# Reading an antibody interface on a Rieske domain-containing protein

The target, a Rieske domain-containing protein from Actinomycetes: MLVLSFAVSGAGNCVTVEDMPYVYARSRLGSFVLPARCPHRGGPLHLATVEPDRARLVCPWHERASSVRRALSSGVPVVRNGNRATAVFPHEAGTPHHLTHRPLSADLAGKTLEDRS

The starting antibody Fv: VH: EVQLVQSGAEVKKPGASVKVSCKASGYTFTSFIIHWVRQAPGQGLEWIGGIHPEESLTKYRQKFQGRVTMTADTSTSTVYMELSSLRSEDTAVYYCARKGRNVDTGNLIHALAVWGQGTLVTVSS VL: DVQVTQSPSSLSASVGDRVTITCRSSQSLVDDDGYLYLSWYLHKPGKAPQLLIYEASTRASGVPDRFSGSGSGTDFTLTISSLQPEDFATYYCMQLGGEPITFGQGTKVEIK

Folding the sequences together gives this model.
Amino acid sequence: MLVLSFAVSGAGNCVTVEDMPYVYARSRLGSFVLPARCPHRGGPLHLATVEPDRARLVCPWHERASSVRRALSSGVPVVRNGNRATAVFPHEAGTPHHLTHRPLSADLAGKTLEDRS
Amino acid sequence: EVQLVQSGAEVKKPGASVKVSCKASGYTFTSFIIHWVRQAPGQGLEWIGGIHPEESLTKYRQKFQGRVTMTADTSTSTVYMELSSLRSEDTAVYYCARKGRNVDTGNLIHALAVWGQGTLVTVSS
Amino acid sequence: DVQVTQSPSSLSASVGDRVTITCRSSQSLVDDDGYLYLSWYLHKPGKAPQLLIYEASTRASGVPDRFSGSGSGTDFTLTISSLQPEDFATYYCMQLGGEPITFGQGTKVEIK
């Protein structure tokens, strides 16, 4: 089991494990570790719109506006303490990883629907 | 009020470039793709491409690839569409548009619900 | 590319007529959750396009109930139950289920 600590926001908020980037999402669907790459075309899933009523994420790049189902939100155990997330990845403890920054969409950064029309 | 306001009409010669602006207001600018659509005289609506303002991520319709560039300025909440190597068939009204959002459910409306007023670009000798 | 084809390309009608426009997609526009990525627009010269119907059958806010949409999968219909003077316009379907986004070629509704 690979246990990693990383930022929730700002510098160091994206942890890449074996070429898959992960972020900590805070959304109306809950908080979870999110792969930041859309499985279909590799698009920027960290910029997804959350559809709460349909319990899904919509990748901006997805050719069909179908999105990654919310079921991905239950994959990686994680706890948050302040601006730090500690997650348990299903990898060996020595697995290569590194930290970068990825800006999150408002829907994944803990902001509610602020543009009420 | 969600609004998209475009720059004014342009007259260009063949071979020139045009840059049309679209200023967004009333929502979180970095949360939505801005799409560009045009209509030439006597023709239907044609999608050109779109830009996600976060990281300025773009997709273009293949026929415009290499001639179109979209950029975003988050400090002014403005996107730009630049079309180069203009030809007479590029004469059209150019629109920016955005998907809708249902305020009650928070779900996207997967349709272009918000439109700019349009920008006439005339390409003539 | 996903192709959408409208029929007819034009029609003449009188105020009060029932008008039906069809849109046919080369690929299914339904997703795993049942969402239909087909929308209808009204366009008049000098104005921006106006969204009428999304998700095949849902009226956009402020759209009169004489406009209705139906269909599933690949075959979609816009119906105007009783045509009004302000309804003489060009109508477009648009698909967002596949890339690139594509519009039908338009249906011009003219006064008889």

The site is built largely from loops. The heavy chain meets a nonpolar patch around target Leu47, Pro60, Trp61 and Pro103, along with the acidic Glu51 and Asp107, while the light chain faces target Arg54 and Arg56. Antibody residues are marked heavy or light, and numbering runs sequentially along each chain.

Every structure and every effect on binding here comes from computation, and none has been measured.

## The heavy chain around target Thr49 and Asp107

Heavy Leu108 rests against target Thr49 and Val58, and its backbone hydrogen-bonds to Glu51. Would Leu108→Tyr disrupt binding? Yes, predicted binding suffers. No reliable bound arrangement emerges, so we can only infer that the ring is too large for the space leucine fills.

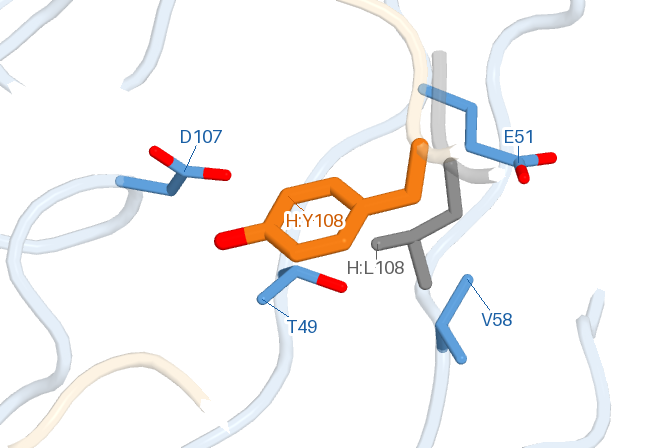
Heavy Leu108→Tyr near target Thr49, Glu51 and Val58, with the old side chain gray, the new one orange and target residues blue. Here and below, any dashes link polar atoms that lie close in one sampled model; the text counts only contacts that most of the models share.

Heavy Ser31 only grazes target Thr49 and Ala106. Would Ser31→Arg bind better or worse than the current lead, still our starting design? Worse, by prediction. The antibody cannot be placed with confidence; perhaps a long, charged side chain is hard to accommodate here.

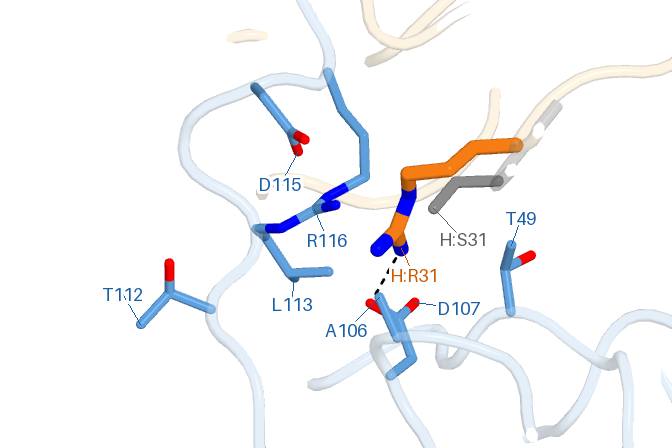
Heavy Ser31→Arg near target Thr49, Ala106 and Asp107.

At that same lightly engaged serine, is heavy Ser31→Asn predicted to strengthen or weaken binding? It is predicted to strengthen it, and this design becomes the current lead. The asparagine hydrogen-bonds to the backbone of target Ala106, suggesting that a short amide has suitable reach. Elsewhere, light Tyr35 gains a hydrogen bond to target Arg54, while light Tyr37 loses one to the backbone of target Ala65.

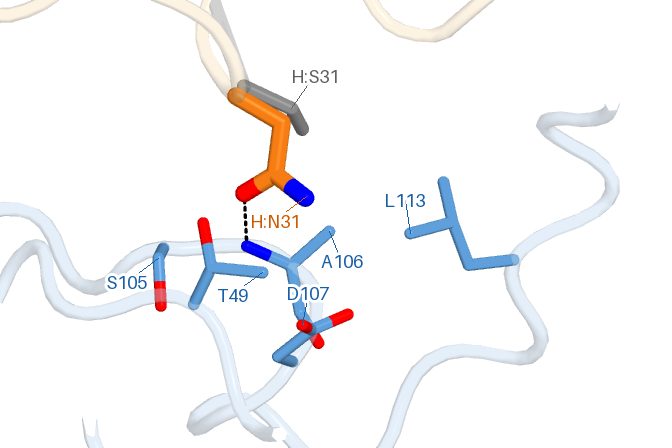
Heavy Ser31→Asn beside target Ser105, Ala106 and Asp107.

Heavy Arg101 forms a salt bridge with target Asp107 and a hydrogen bond to the Val50 backbone. Would Arg101→Tyr make a stronger or a weaker candidate? Far weaker, the prediction says. No convincing complex forms in the model, plausibly because tyrosine lacks the charge to pair with aspartate.

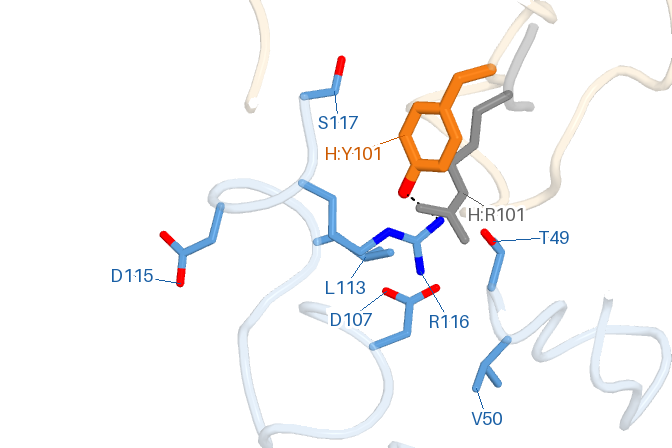
Heavy Arg101→Tyr near target Val50 and Asp107.

## Aromatic contacts in both chains

Heavy Lys59 lies against target Trp61. Following Lys59→Met, how does the antibody compare with the current lead? It is expected to bind worse. Methionine keeps the contact, and heavy Leu57 and Asn107 gain packing on target Trp61 and Asp53, respectively. However, light Tyr35 loses its hydrogen bond to target Arg54 and its contact with Arg56, which may outweigh those gains.

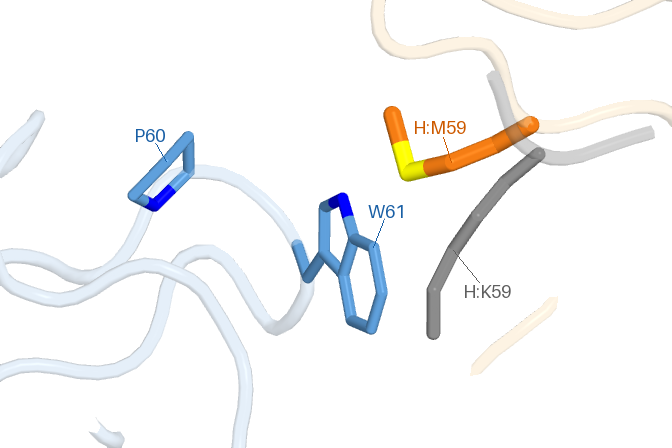
Heavy Lys59→Met beside target Pro60 and Trp61.

In the current lead, light Tyr35 leans on target Arg54 and Arg56 and hydrogen-bonds to the former. Before Tyr35→His goes on an order sheet, does it hurt binding? No, it is predicted to be essentially neutral, and tyrosine stays. Histidine keeps only the packing on Arg54. Gains elsewhere may compensate: heavy Asn31 adds contacts with target Ala106 and Asp107, and heavy Arg101 touches target Arg116.

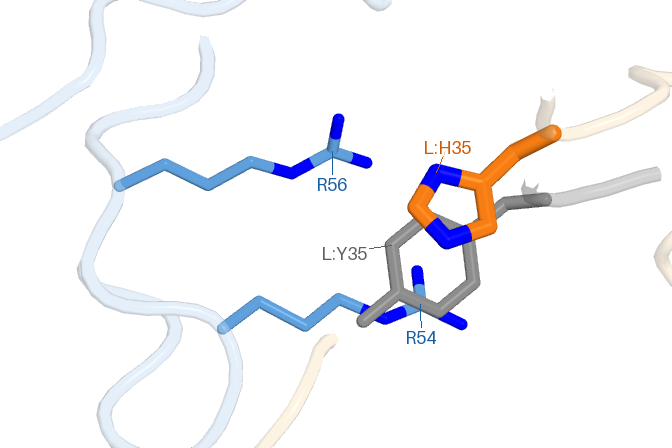
Light Tyr35→His beside target Arg54 and Arg56.

## The second and third heavy-chain loops

Heavy Glu54 sits against target Leu47 and Pro103. Would Glu54→Leu disrupt binding? No, it enhances predicted binding, and the mutation joins heavy Asn31 in the current lead. Leucine keeps both contacts and adds target Leu104. These nonpolar neighbours probably suit a hydrocarbon better than a carboxylate, which is costly to strip of water.

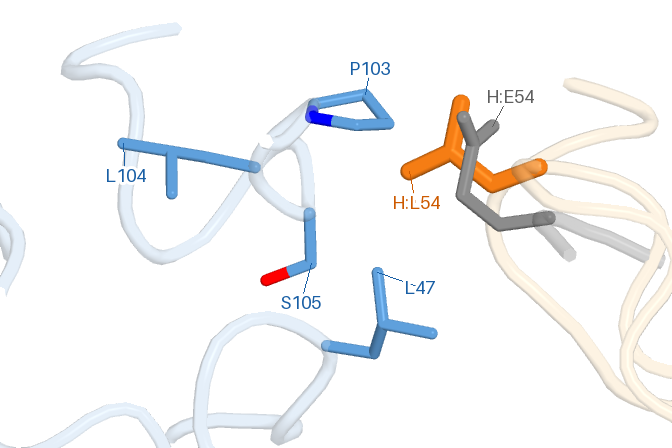
Heavy Glu54→Leu near target Leu47, Pro103 and Leu104.

Heavy Asn107 touches target Glu51 and Arg54 and hydrogen-bonds to the Asp53 backbone. Would Asn107→Tyr bind better or worse than the current lead? Worse, as modelled. Tyrosine keeps those contacts, adding packing on target Pro52 and another hydrogen bond to Asp53. But its neighbours let go: heavy Arg101 and Leu108 lose their hydrogen bonds to target Val50 and Glu51, and heavy Thr105 leaves target Asp53. The ring seems to unseat the rest of its loop.

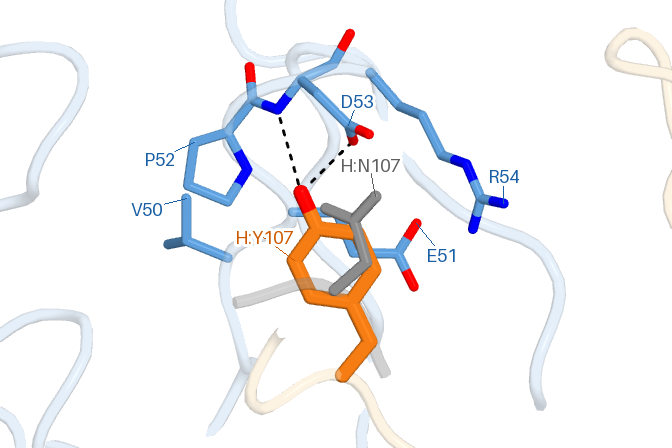
Heavy Asn107→Tyr along target Glu51, Pro52, Asp53 and Arg54.

Return to heavy Arg101, which links target Val50 and Asp107. Is Arg101→His predicted to strengthen or weaken binding? The prediction is weaker binding. Histidine makes no lasting contact with the target. Like tyrosine, it probably lacks the combination of reach and dependable positive charge that arginine offers.

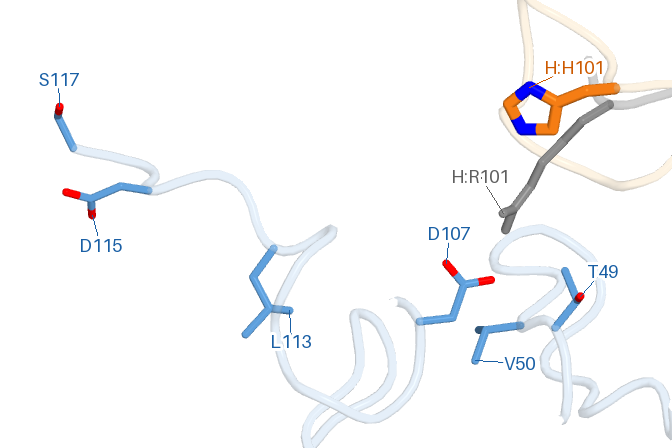
Heavy Arg101→His near target Val50 and Asp107.

Heavy Leu54 now nestles among target Leu47, Pro103 and Leu104. Would Leu54→Trp be a stronger or a weaker candidate? Much weaker, it seems from the prediction, with no trustworthy placement on the target. Taken with glutamate and leucine, this suggests a nonpolar site with limited room.

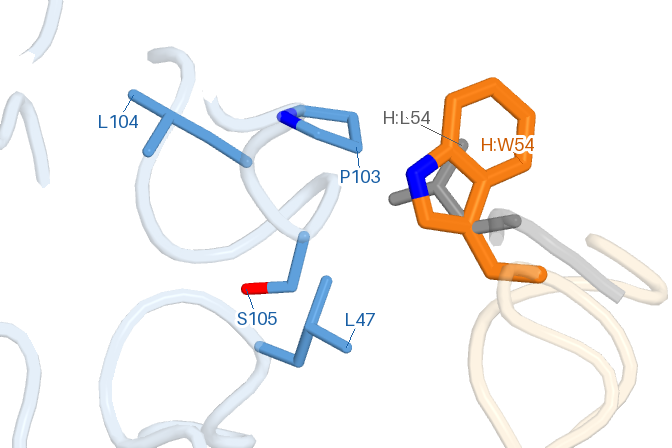
Heavy Leu54→Trp near target Leu47, Pro103 and Leu104.

Heavy Thr58 just brushes target Trp61. Following Thr58→Trp, how does binding compare with the current lead? It is computed to be worse. The larger side chain still hardly reaches Trp61, and heavy Asn31 even gains contacts with target Ala106. The contacts do not explain this loss.

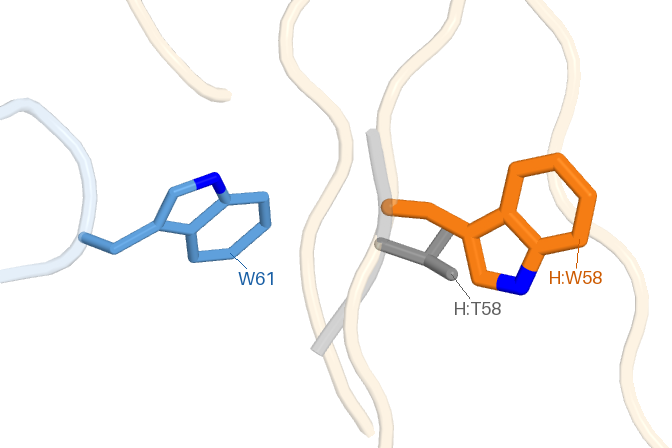
Heavy Thr58→Trp beside target Trp61.

Heavy Arg98, at the base of the third loop, makes only glancing contact with target Ser117. Before we order Arg98→Asn, does it hurt binding? No, it is predicted to help, and it is carried into the current lead. The asparagine has no steady target contact, but heavy Thr28 and Asn31 now pack against target Ala106, and Asn31 hydrogen-bonds to that residue's backbone. The benefit may be indirect, through better seating of the first heavy-chain loop.

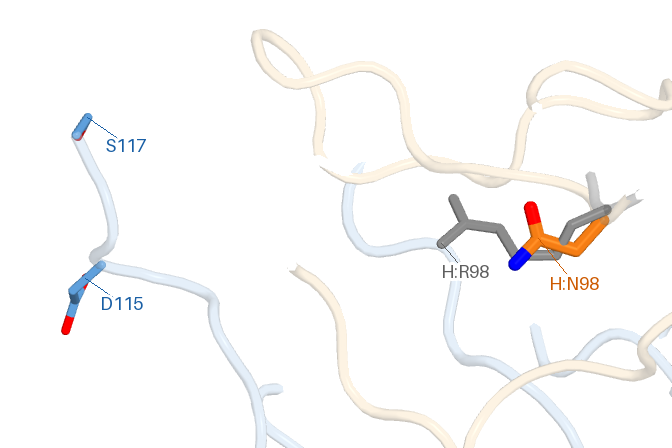
Heavy Arg98→Asn near target Asp115 and Ser117.

## Around target Pro60 and Arg54

Heavy Ile33 presses on target Pro60 and Trp61. Would Ile33→Val disrupt binding? No, predicted binding looks undisturbed, and isoleucine is retained. Valine keeps both contacts, so a smaller branched side chain appears sufficient. Elsewhere, heavy Leu54 loses touch with target Leu104, while light Glu55 no longer sits close to the like-charged target Glu51.

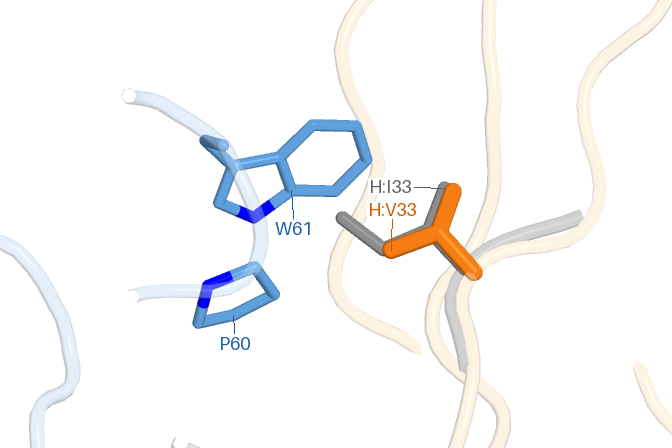
Heavy Ile33→Val beside target Pro60 and Trp61.

In the current lead, light Glu55 forms a salt bridge with target Arg54 and lies near Glu51. Would Glu55→Asp bind better or worse? Far worse, according to the prediction. The salt bridge survives, but light Tyr37 loses its hydrogen bond to target Arg56, and heavy His110 its packing on target Glu63, despite new contacts elsewhere. The shorter acid may keep its partner only by shifting the surrounding interface.

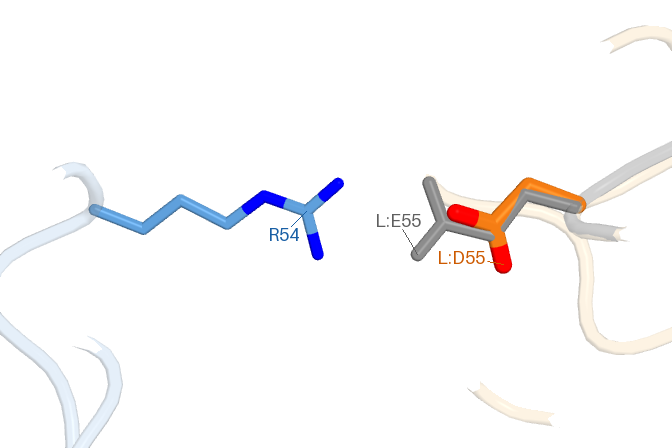
Light Glu55→Asp beside target Arg54.

Consider heavy Ile33 again, against target Pro60 and Trp61. Is Ile33→Tyr predicted to strengthen or weaken binding? It is predicted to weaken it greatly. Tyrosine hydrogen-bonds to the target Pro60 backbone and touches Pro60 and Glu63, but leaves Trp61. Although polar contacts appear elsewhere, heavy His52 parts from target Leu47, and heavy Asn31 loses contacts with target Ala106 and Asp107. Since valine is tolerated, excess bulk is the likely cause.

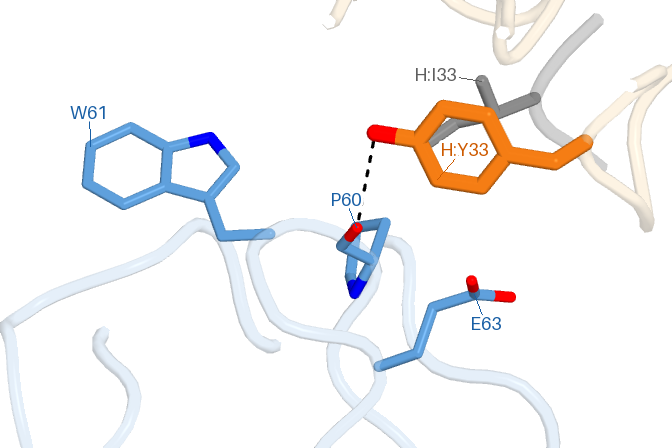
Heavy Ile33→Tyr near target Pro60, Trp61 and Glu63.

## The interface as a whole

The best design in this series carries heavy Ser31→Asn/Glu54→Leu/Arg98→Asn. Its predicted binding ranks far above that of the start, with moderate confidence in the modelled interface.

Its sequence: VH: EVQLVQSGAEVKKPGASVKVSCKASGYTFTNFIIHWVRQAPGQGLEWIGGIHPLESLTKYRQKFQGRVTMTADTSTSTVYMELSSLRSEDTAVYYCANKGRNVDTGNLIHALAVWGQGTLVTVSS VL: DVQVTQSPSSLSASVGDRVTITCRSSQSLVDDDGYLYLSWYLHKPGKAPQLLIYEASTRASGVPDRFSGSGSGTDFTLTISSLQPEDFATYYCMQLGGEPITFGQGTKVEIK

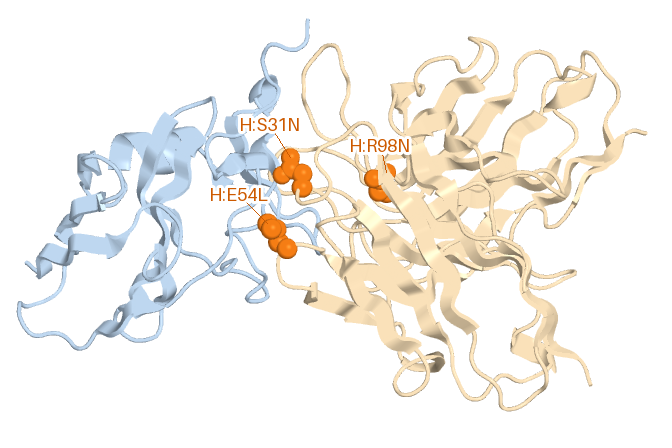
The final complex, with the target pale blue, the antibody pale orange and side chains that differ from the start as orange spheres.

What, then, does this target want? On the heavy chain, the predictions favor moderately sized nonpolar side chains: leucine at 54 against target Leu47, Pro103 and Leu104, isoleucine or valine at 33 against target Pro60 and Trp61, and leucine at 108 against target Val58.

Among polar residues, they favor heavy Asn31 and Asn107 for hydrogen bonds to the target backbone, and heavy Arg101 for target Asp107. They also prefer lysine to methionine at heavy 59, and asparagine to arginine at heavy 98. On the light chain, the acids Asp31, Asp33 and Glu55 pair with target Arg56 and Arg54, with glutamate's length favored at 55, while light 35 accepts tyrosine or histidine.

The predictions argue against added bulk. Tyrosine or tryptophan fares worse at every heavy-chain position where it is tried, even where the new ring makes extra contacts of its own.